Side-chain changes in a minibinder against a LysR family regulator

The target was a LysR family transcriptional regulator from Pseudomonadota.

Target sequence: MDSLTSLTSFVRTAETLSFVQAARLLGISASAVGKNVARLEHKLGVRLFNRSTRNVSLTPEGAAFLTRCQSILEQIQEAESRADQQSLTAHRQTEDFTARHWLPPVAPRPHRL

Starting binder sequence: HEEDFFADASGNDRRELIRSLRRLIRLIERLQRELRRLRRSDGPNNPFEIKVVKFFIEVLEEAARKIREILKQLN

All structures and binding effects described here were computed rather than observed.

1. The first variant carried H1->P and E62->P, and the predicted verdict was stabilizing for binding. Binder E62, in helix 2, had touched target D2 and L4 and hydrogen-bonded to the backbone of S3 and L4, but it had also placed its negative charge beside that of D2. Proline gave up these contacts, while position 1 had no steady contact before or after. The pose shifted, bringing binder L17 against target R82 and A83. Relief of charge repulsion may have helped, although the changes were not separated. This variant became the working design.

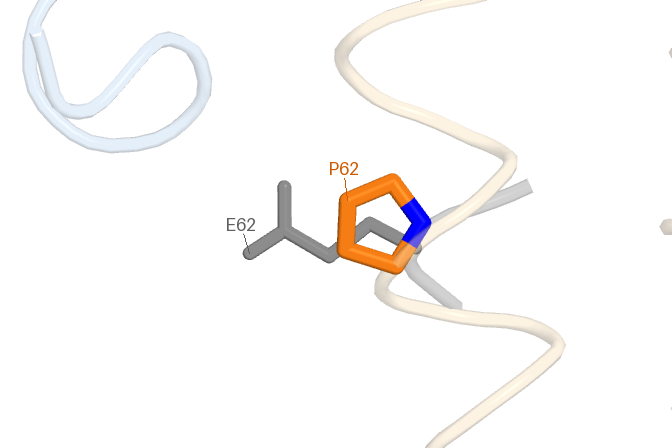
E62->P, with the old binder laid onto the new pose, the old side chain gray and the new one orange; target residues, blue in close-ups, are too distant to appear. Each close-up shows one of several predicted models, with close polar atoms joined by dashes; the description keeps to bonds found in a majority of the models.

2. Compared with the working design, the binder carrying E16->L, L27->T and K66->R showed a gain in predicted affinity. Binder K66 had only grazed target E80, whereas arginine formed salt bridges with E80 and D84 and rested against A83. Binder T27 exchanged packing against target I72 for a hydrogen bond to Q75, and binder L16 added a backbone hydrogen bond to target R82. Better polar pairing plausibly contributed, but no single change could be credited. All three were carried forward.

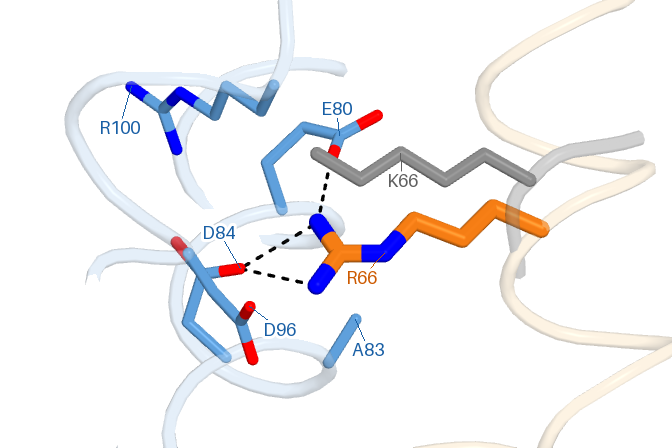
K66->R with target E80, A83, D84, D96 and R100.

3. When binding was assessed for F6->L, L31->N and L74->T, the variant was predicted to bind more strongly than the working design. Binder T74 hydrogen-bonded to target Q86, whose amide leucine could only lean against. Binder L6 gained packing and a backbone hydrogen bond with target Q93, while position 31 lost a marginal contact with target R68. Binder D13 and S20 also gained hydrogen bonds to target T89 and E78, respectively. The combination appeared to suit this polar stretch of the target, and it became the working design.

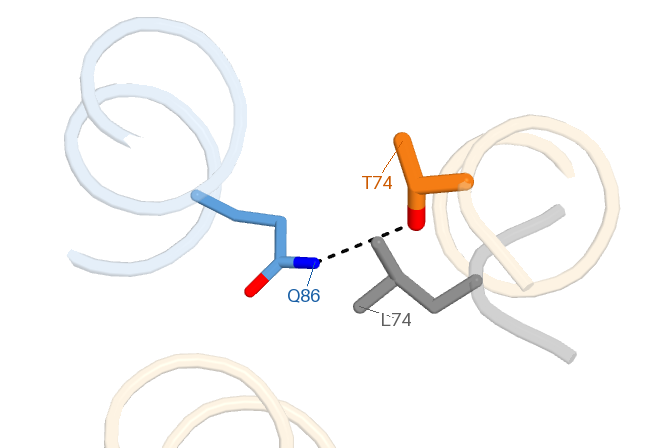
L74->T with target Q86.

4. A variant with R15->A and I18->Q was expected to come out level with the working design. Neither helix 1 position had a lasting contact with the target before or after, which probably explained why removing a charge and a hydrophobic side chain mattered little. Neither change was kept.

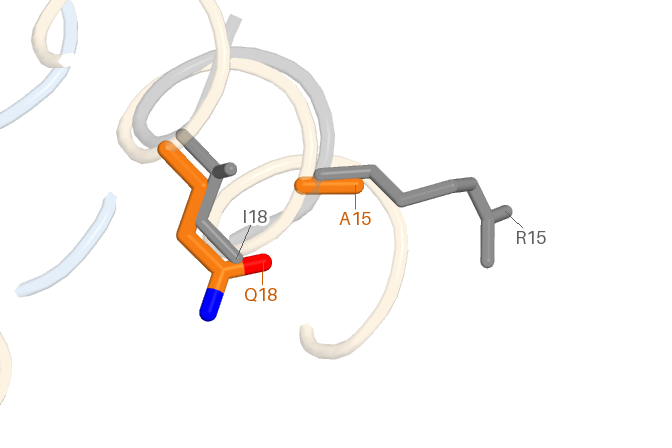
R15->A and I18->Q, with no target residue near enough to be drawn.

5. For S10->H, E58->Q and L60->W, the computed verdict was strongly destabilizing for binding. Binder W60 still lay against target I72 and I76, as leucine had, but helix 1 lost hydrogen bonds to target E78, R82 and T89. Binder Q58 kept the hydrogen bond to target S3 without the salt bridge to K43, and position 10 lost its faint contacts. The bulky indole may have disturbed the seating of the helices, though its effect was not isolated. The variant was discarded.

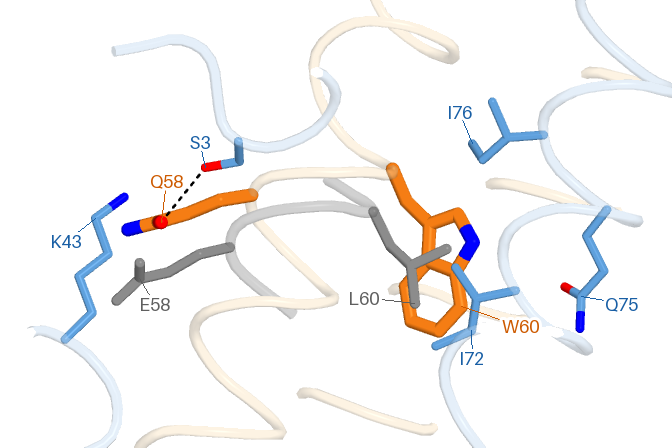
L60->W and E58->Q with target S3, K43, I72, Q75 and I76.

6. Relative to the working design, the binder with A7->E and I67->A showed no change in predicted affinity. Shortening binder residue 67 removed its packing against target A79, and position 7 lost a glancing contact with target Q93. Helix 1 shed the same hydrogen bonds as in variant 5, but binder S20, L24 and A63 gained packing against target E78, A79 and W102, respectively, perhaps in compensation. The working design was unchanged.

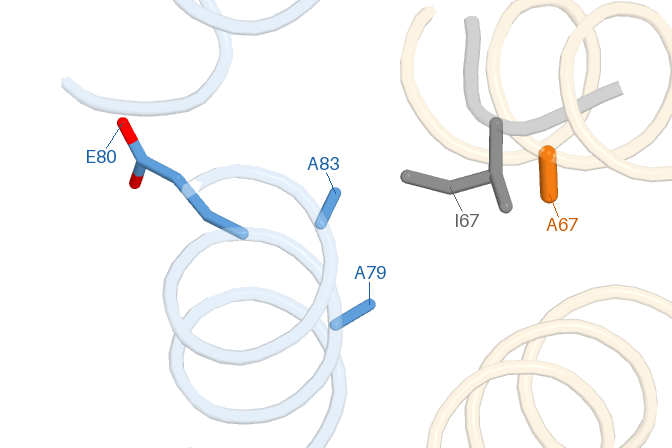
I67->A with target A79, E80 and A83.

7. The K51->N and E69->D variant was modelled as binding about as strongly as the working design. Binder N51 preserved lysine's contact with target L44 and added a hydrogen bond to its backbone, while binder F55 lost contact with target K43. Binder position 69 stayed out of the interface. The added hydrogen bond brought no evident net benefit, and the pair was not retained.

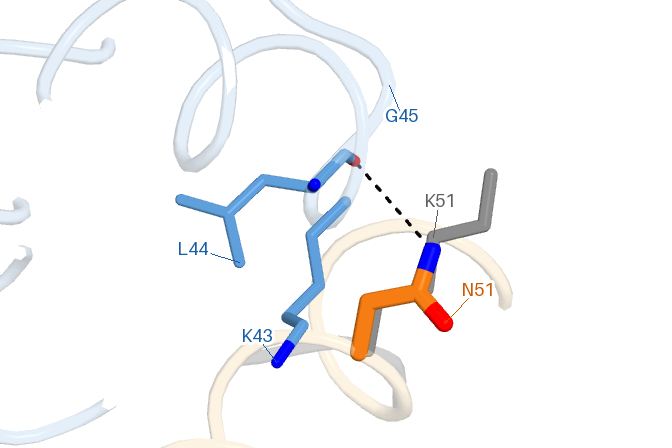
K51->N with target K43, L44 and G45.

8. With R14->K, F48->I and K51->E, the binder was expected to finish level with the working design. Binder I48 lost the ring's contact with target V46, but binder E51 still lay against target L44 despite the reversed charge, suggesting that this contact relied on the side chain's carbon atoms. Target Q86 gained a backbone hydrogen bond with binder K14 and lost its bond to binder T74. None of the changes was adopted.

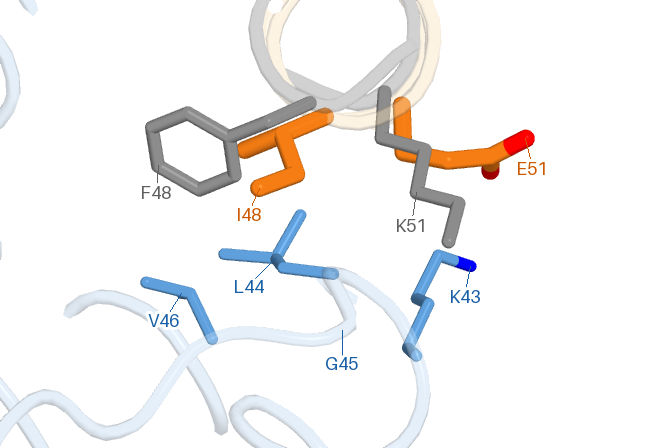
K51->E and F48->I with target K43, L44, G45 and V46.

9. The changes A7->E, E49->Q and K51->R were together predicted to be neutral for binding. Neutralizing binder E49 removed its salt bridge to target R68. Binder R51 stayed against target L44 and added a hydrogen bond to its backbone, and binder E7 found no steady partner. Either the salt bridge contributed little or the new bond offset its loss. The working design stood.

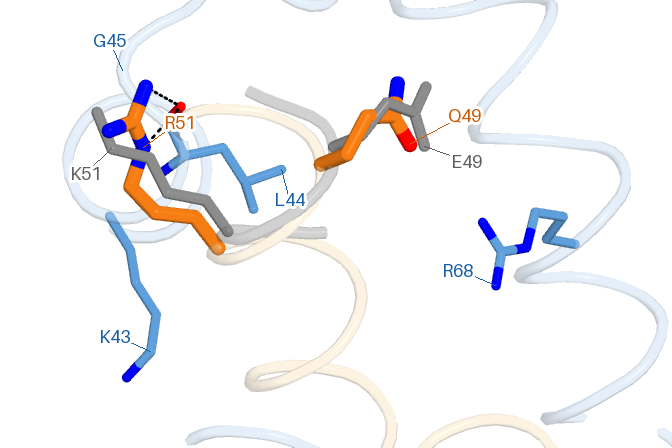
K51->R and E49->Q with target K43, L44, G45 and R68.

10. Against the working design, the binder carrying L17->Y, L24->Q and F48->Y showed a loss of predicted affinity. Binder L24 had nestled against target Q75 and I76, which glutamine only skimmed. Binder Y17 kept the contacts with target R82 and A83 and reached Q86, but nearby hydrogen bonds to target E78 and R82 disappeared. Binder Y48 still met target V46. Poorer nonpolar packing at 24 or crowding at 17 could have been responsible. The changes were dropped.

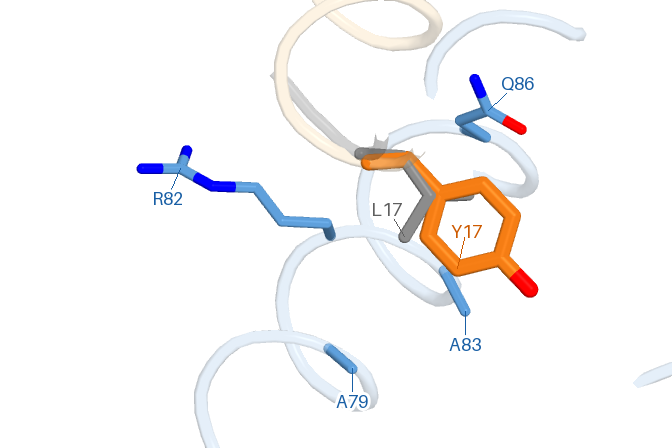
L17->Y with target A79, R82, A83 and Q86.

11. Binding of the L6->Q and E58->D variant was computed to be about as strong as that of the working design. Binder Q6 lost leucine's contacts with target Q93. The shorter acid at 58 only brushed target S3, forfeiting the hydrogen bond there and the salt bridge to target K43. These interactions therefore seemed dispensable. The variant was not carried forward.

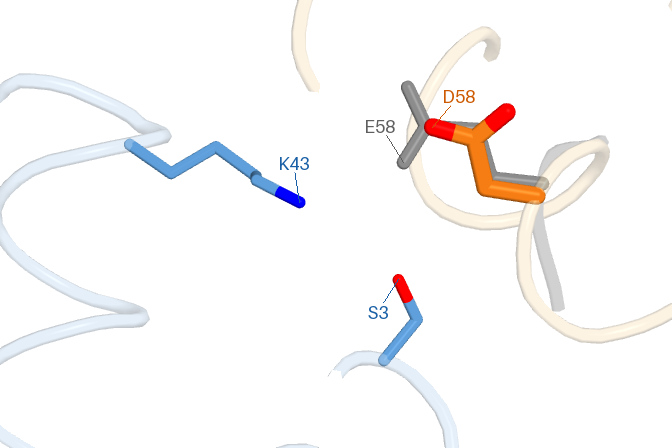
E58->D with target S3 and K43.

12. A variant combining L6->S, T27->D and L60->Q was expected to fall behind the working design. Binder Q60 made only slight contact with target I72 and I76, where leucine had fitted closely. Binder D27 kept the hydrogen bond to target Q75, and binder S6 lost contact with target Q93, a loss tolerated in variant 11. Suspicion thus fell on placing a polar amide against aliphatic side chains, although the new charge at 27 could not be excluded. The variant was set aside.

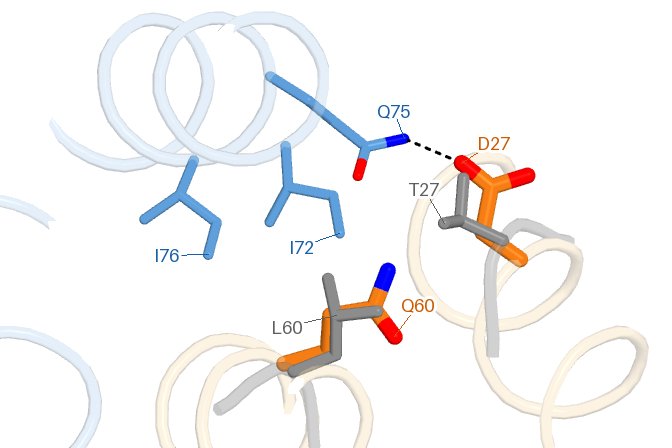
L60->Q and T27->D with target I72, Q75 and I76.

13. For S20->G, K51->R and F55->K, the predicted verdict was destabilizing for binding. Binder F55 had sat among target S3, L7, L40, K43 and F65. Lysine made hydrogen bonds to target S6 and the S3 backbone, but lost F65 and brought a positive charge near K43. Binder G20 gave up serine's hydrogen bonds to target E78 and R82, while binder R51 behaved as in the neutral variant 9. Charge in a largely hydrophobic pocket was a plausible cause, as was glycine in a helix. The changes were not kept.

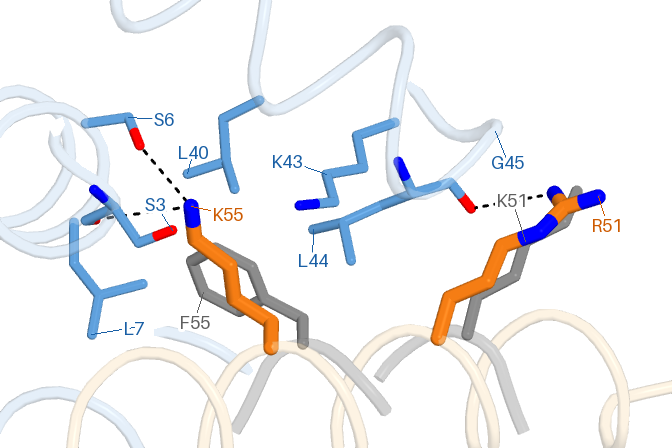
F55->K and K51->R with target S3, S6, L7, L40, K43, L44 and G45.

14. The binder carrying G11->Q and F48->L showed essentially the same predicted affinity as the working design. Binder L48 maintained the contact with target V46 and also reached L44, so an aromatic ring appeared unnecessary there. Position 11 had no steady contact in either form. The working design remained in place.

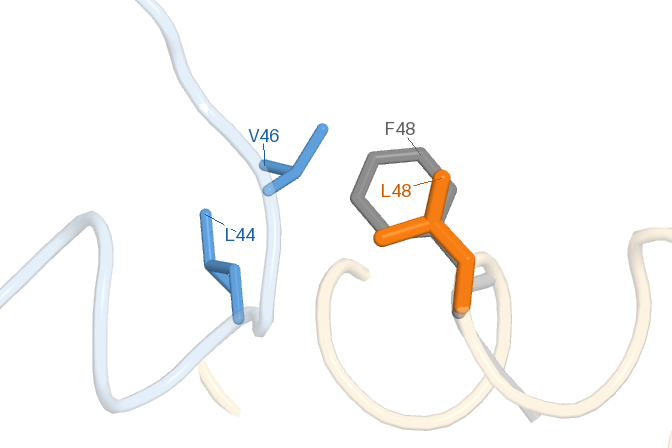
F48->L with target L44 and V46.

15. Assessed with D8->R, S10->N and F48->L, the binder was predicted to hold the target as strongly as the working design did. Binder N10 hydrogen-bonded to target Q86 and lay against T89, which serine had scarcely reached. Binder L48 again met target V46, and position 8 remained without a partner. The contacts did not explain why the added interactions gave no advantage. The variant was not adopted.

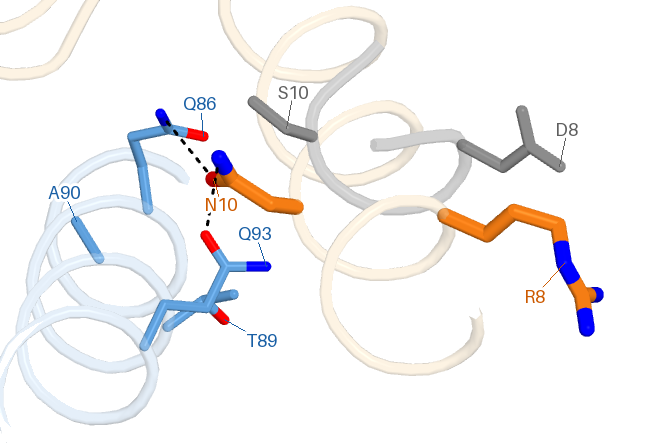
S10->N and D8->R with target Q86, T89, A90 and Q93.

16. The combination of A7->G, V59->T and I70->V was expected to come out even with the working design. Binder T59, similar in shape to valine, stayed against target S3 and L4 but lost L7. It gained a hydrogen bond to target S3 as binder E58 lost its own. Binder V70 settled against target A83 and Q86, and position 7 lost its faint contact. These exchanges may have balanced, and none of the changes was retained.

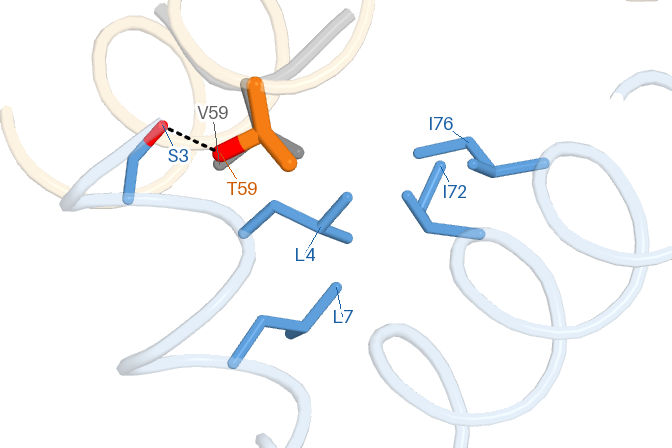
V59->T with target S3, L4, L7, I72 and I76.

17. For F48->I, K51->L and R66->V, the computed verdict was neutral for binding. Binder V66 could not form arginine's salt bridge to target E80, and binder I48 lost target V46. Binder L51 stayed against target L44, now joined by binder V52 and F55, while binder L24 and L60 lost their packing against target I76. Closer packing around L44 may have offset the losses. The working design was kept.

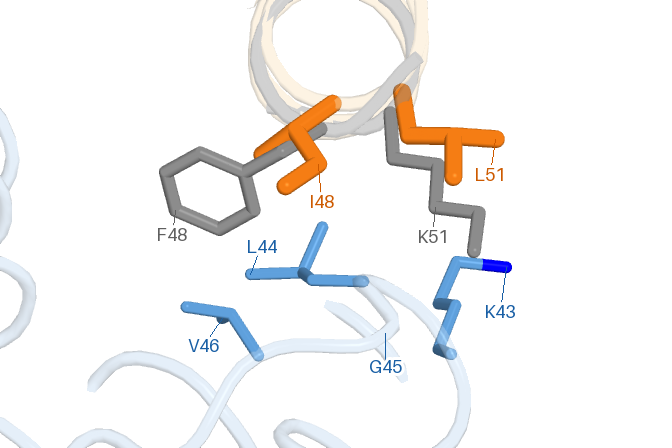
K51->L and F48->I with target K43, L44, G45 and V46.

The best design overall was variant 3, which had accumulated H1->P, F6->L, E16->L, L27->T, L31->N, E62->P, K66->R and L74->T. It was predicted to bind far better than the starting binder, and its interface was modelled with confidence.

Final binder sequence: PEEDFLADASGNDRRLLIRSLRRLIRTIERNQRELRRLRRSDGPNNPFEIKVVKFFIEVLEPAARRIREILKQTN

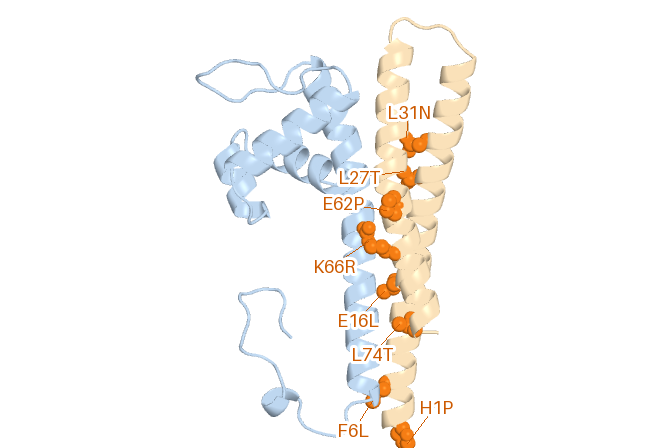
The final complex, with the target pale blue, the binder pale orange and the side chains that differ from the start shown as orange spheres.

The predictions favored a hydrophobic core on binder helix 2: F55 in the pocket lined by target L7, L40 and F65, V52 and F56 against target F65, a small branched residue at 59 beside target L4, and L60 against target I72 and I76. Positions 52 and 56 were never varied, so their role rested on contacts alone. On helix 1, the favored residues were leucine at 17 and 24 and small hydrogen-bonding side chains at 20 and 27, facing the target stretch from Q75 to A83.

Predicted gains accompanied removal of the binder acid at 62, near target D2, and new polar pairings with target Q75, E80 and Q86, always in combination with other changes. Binder positions 48 and 51 accepted varied side chains, and the salt bridges from 49, 58 and 66 could each be lost in a variant without net cost. The predictions disfavored combinations that put a very bulky or polar residue at 60, lysine at 55 with glycine at 20, or glutamine at 24 with tyrosine at 17.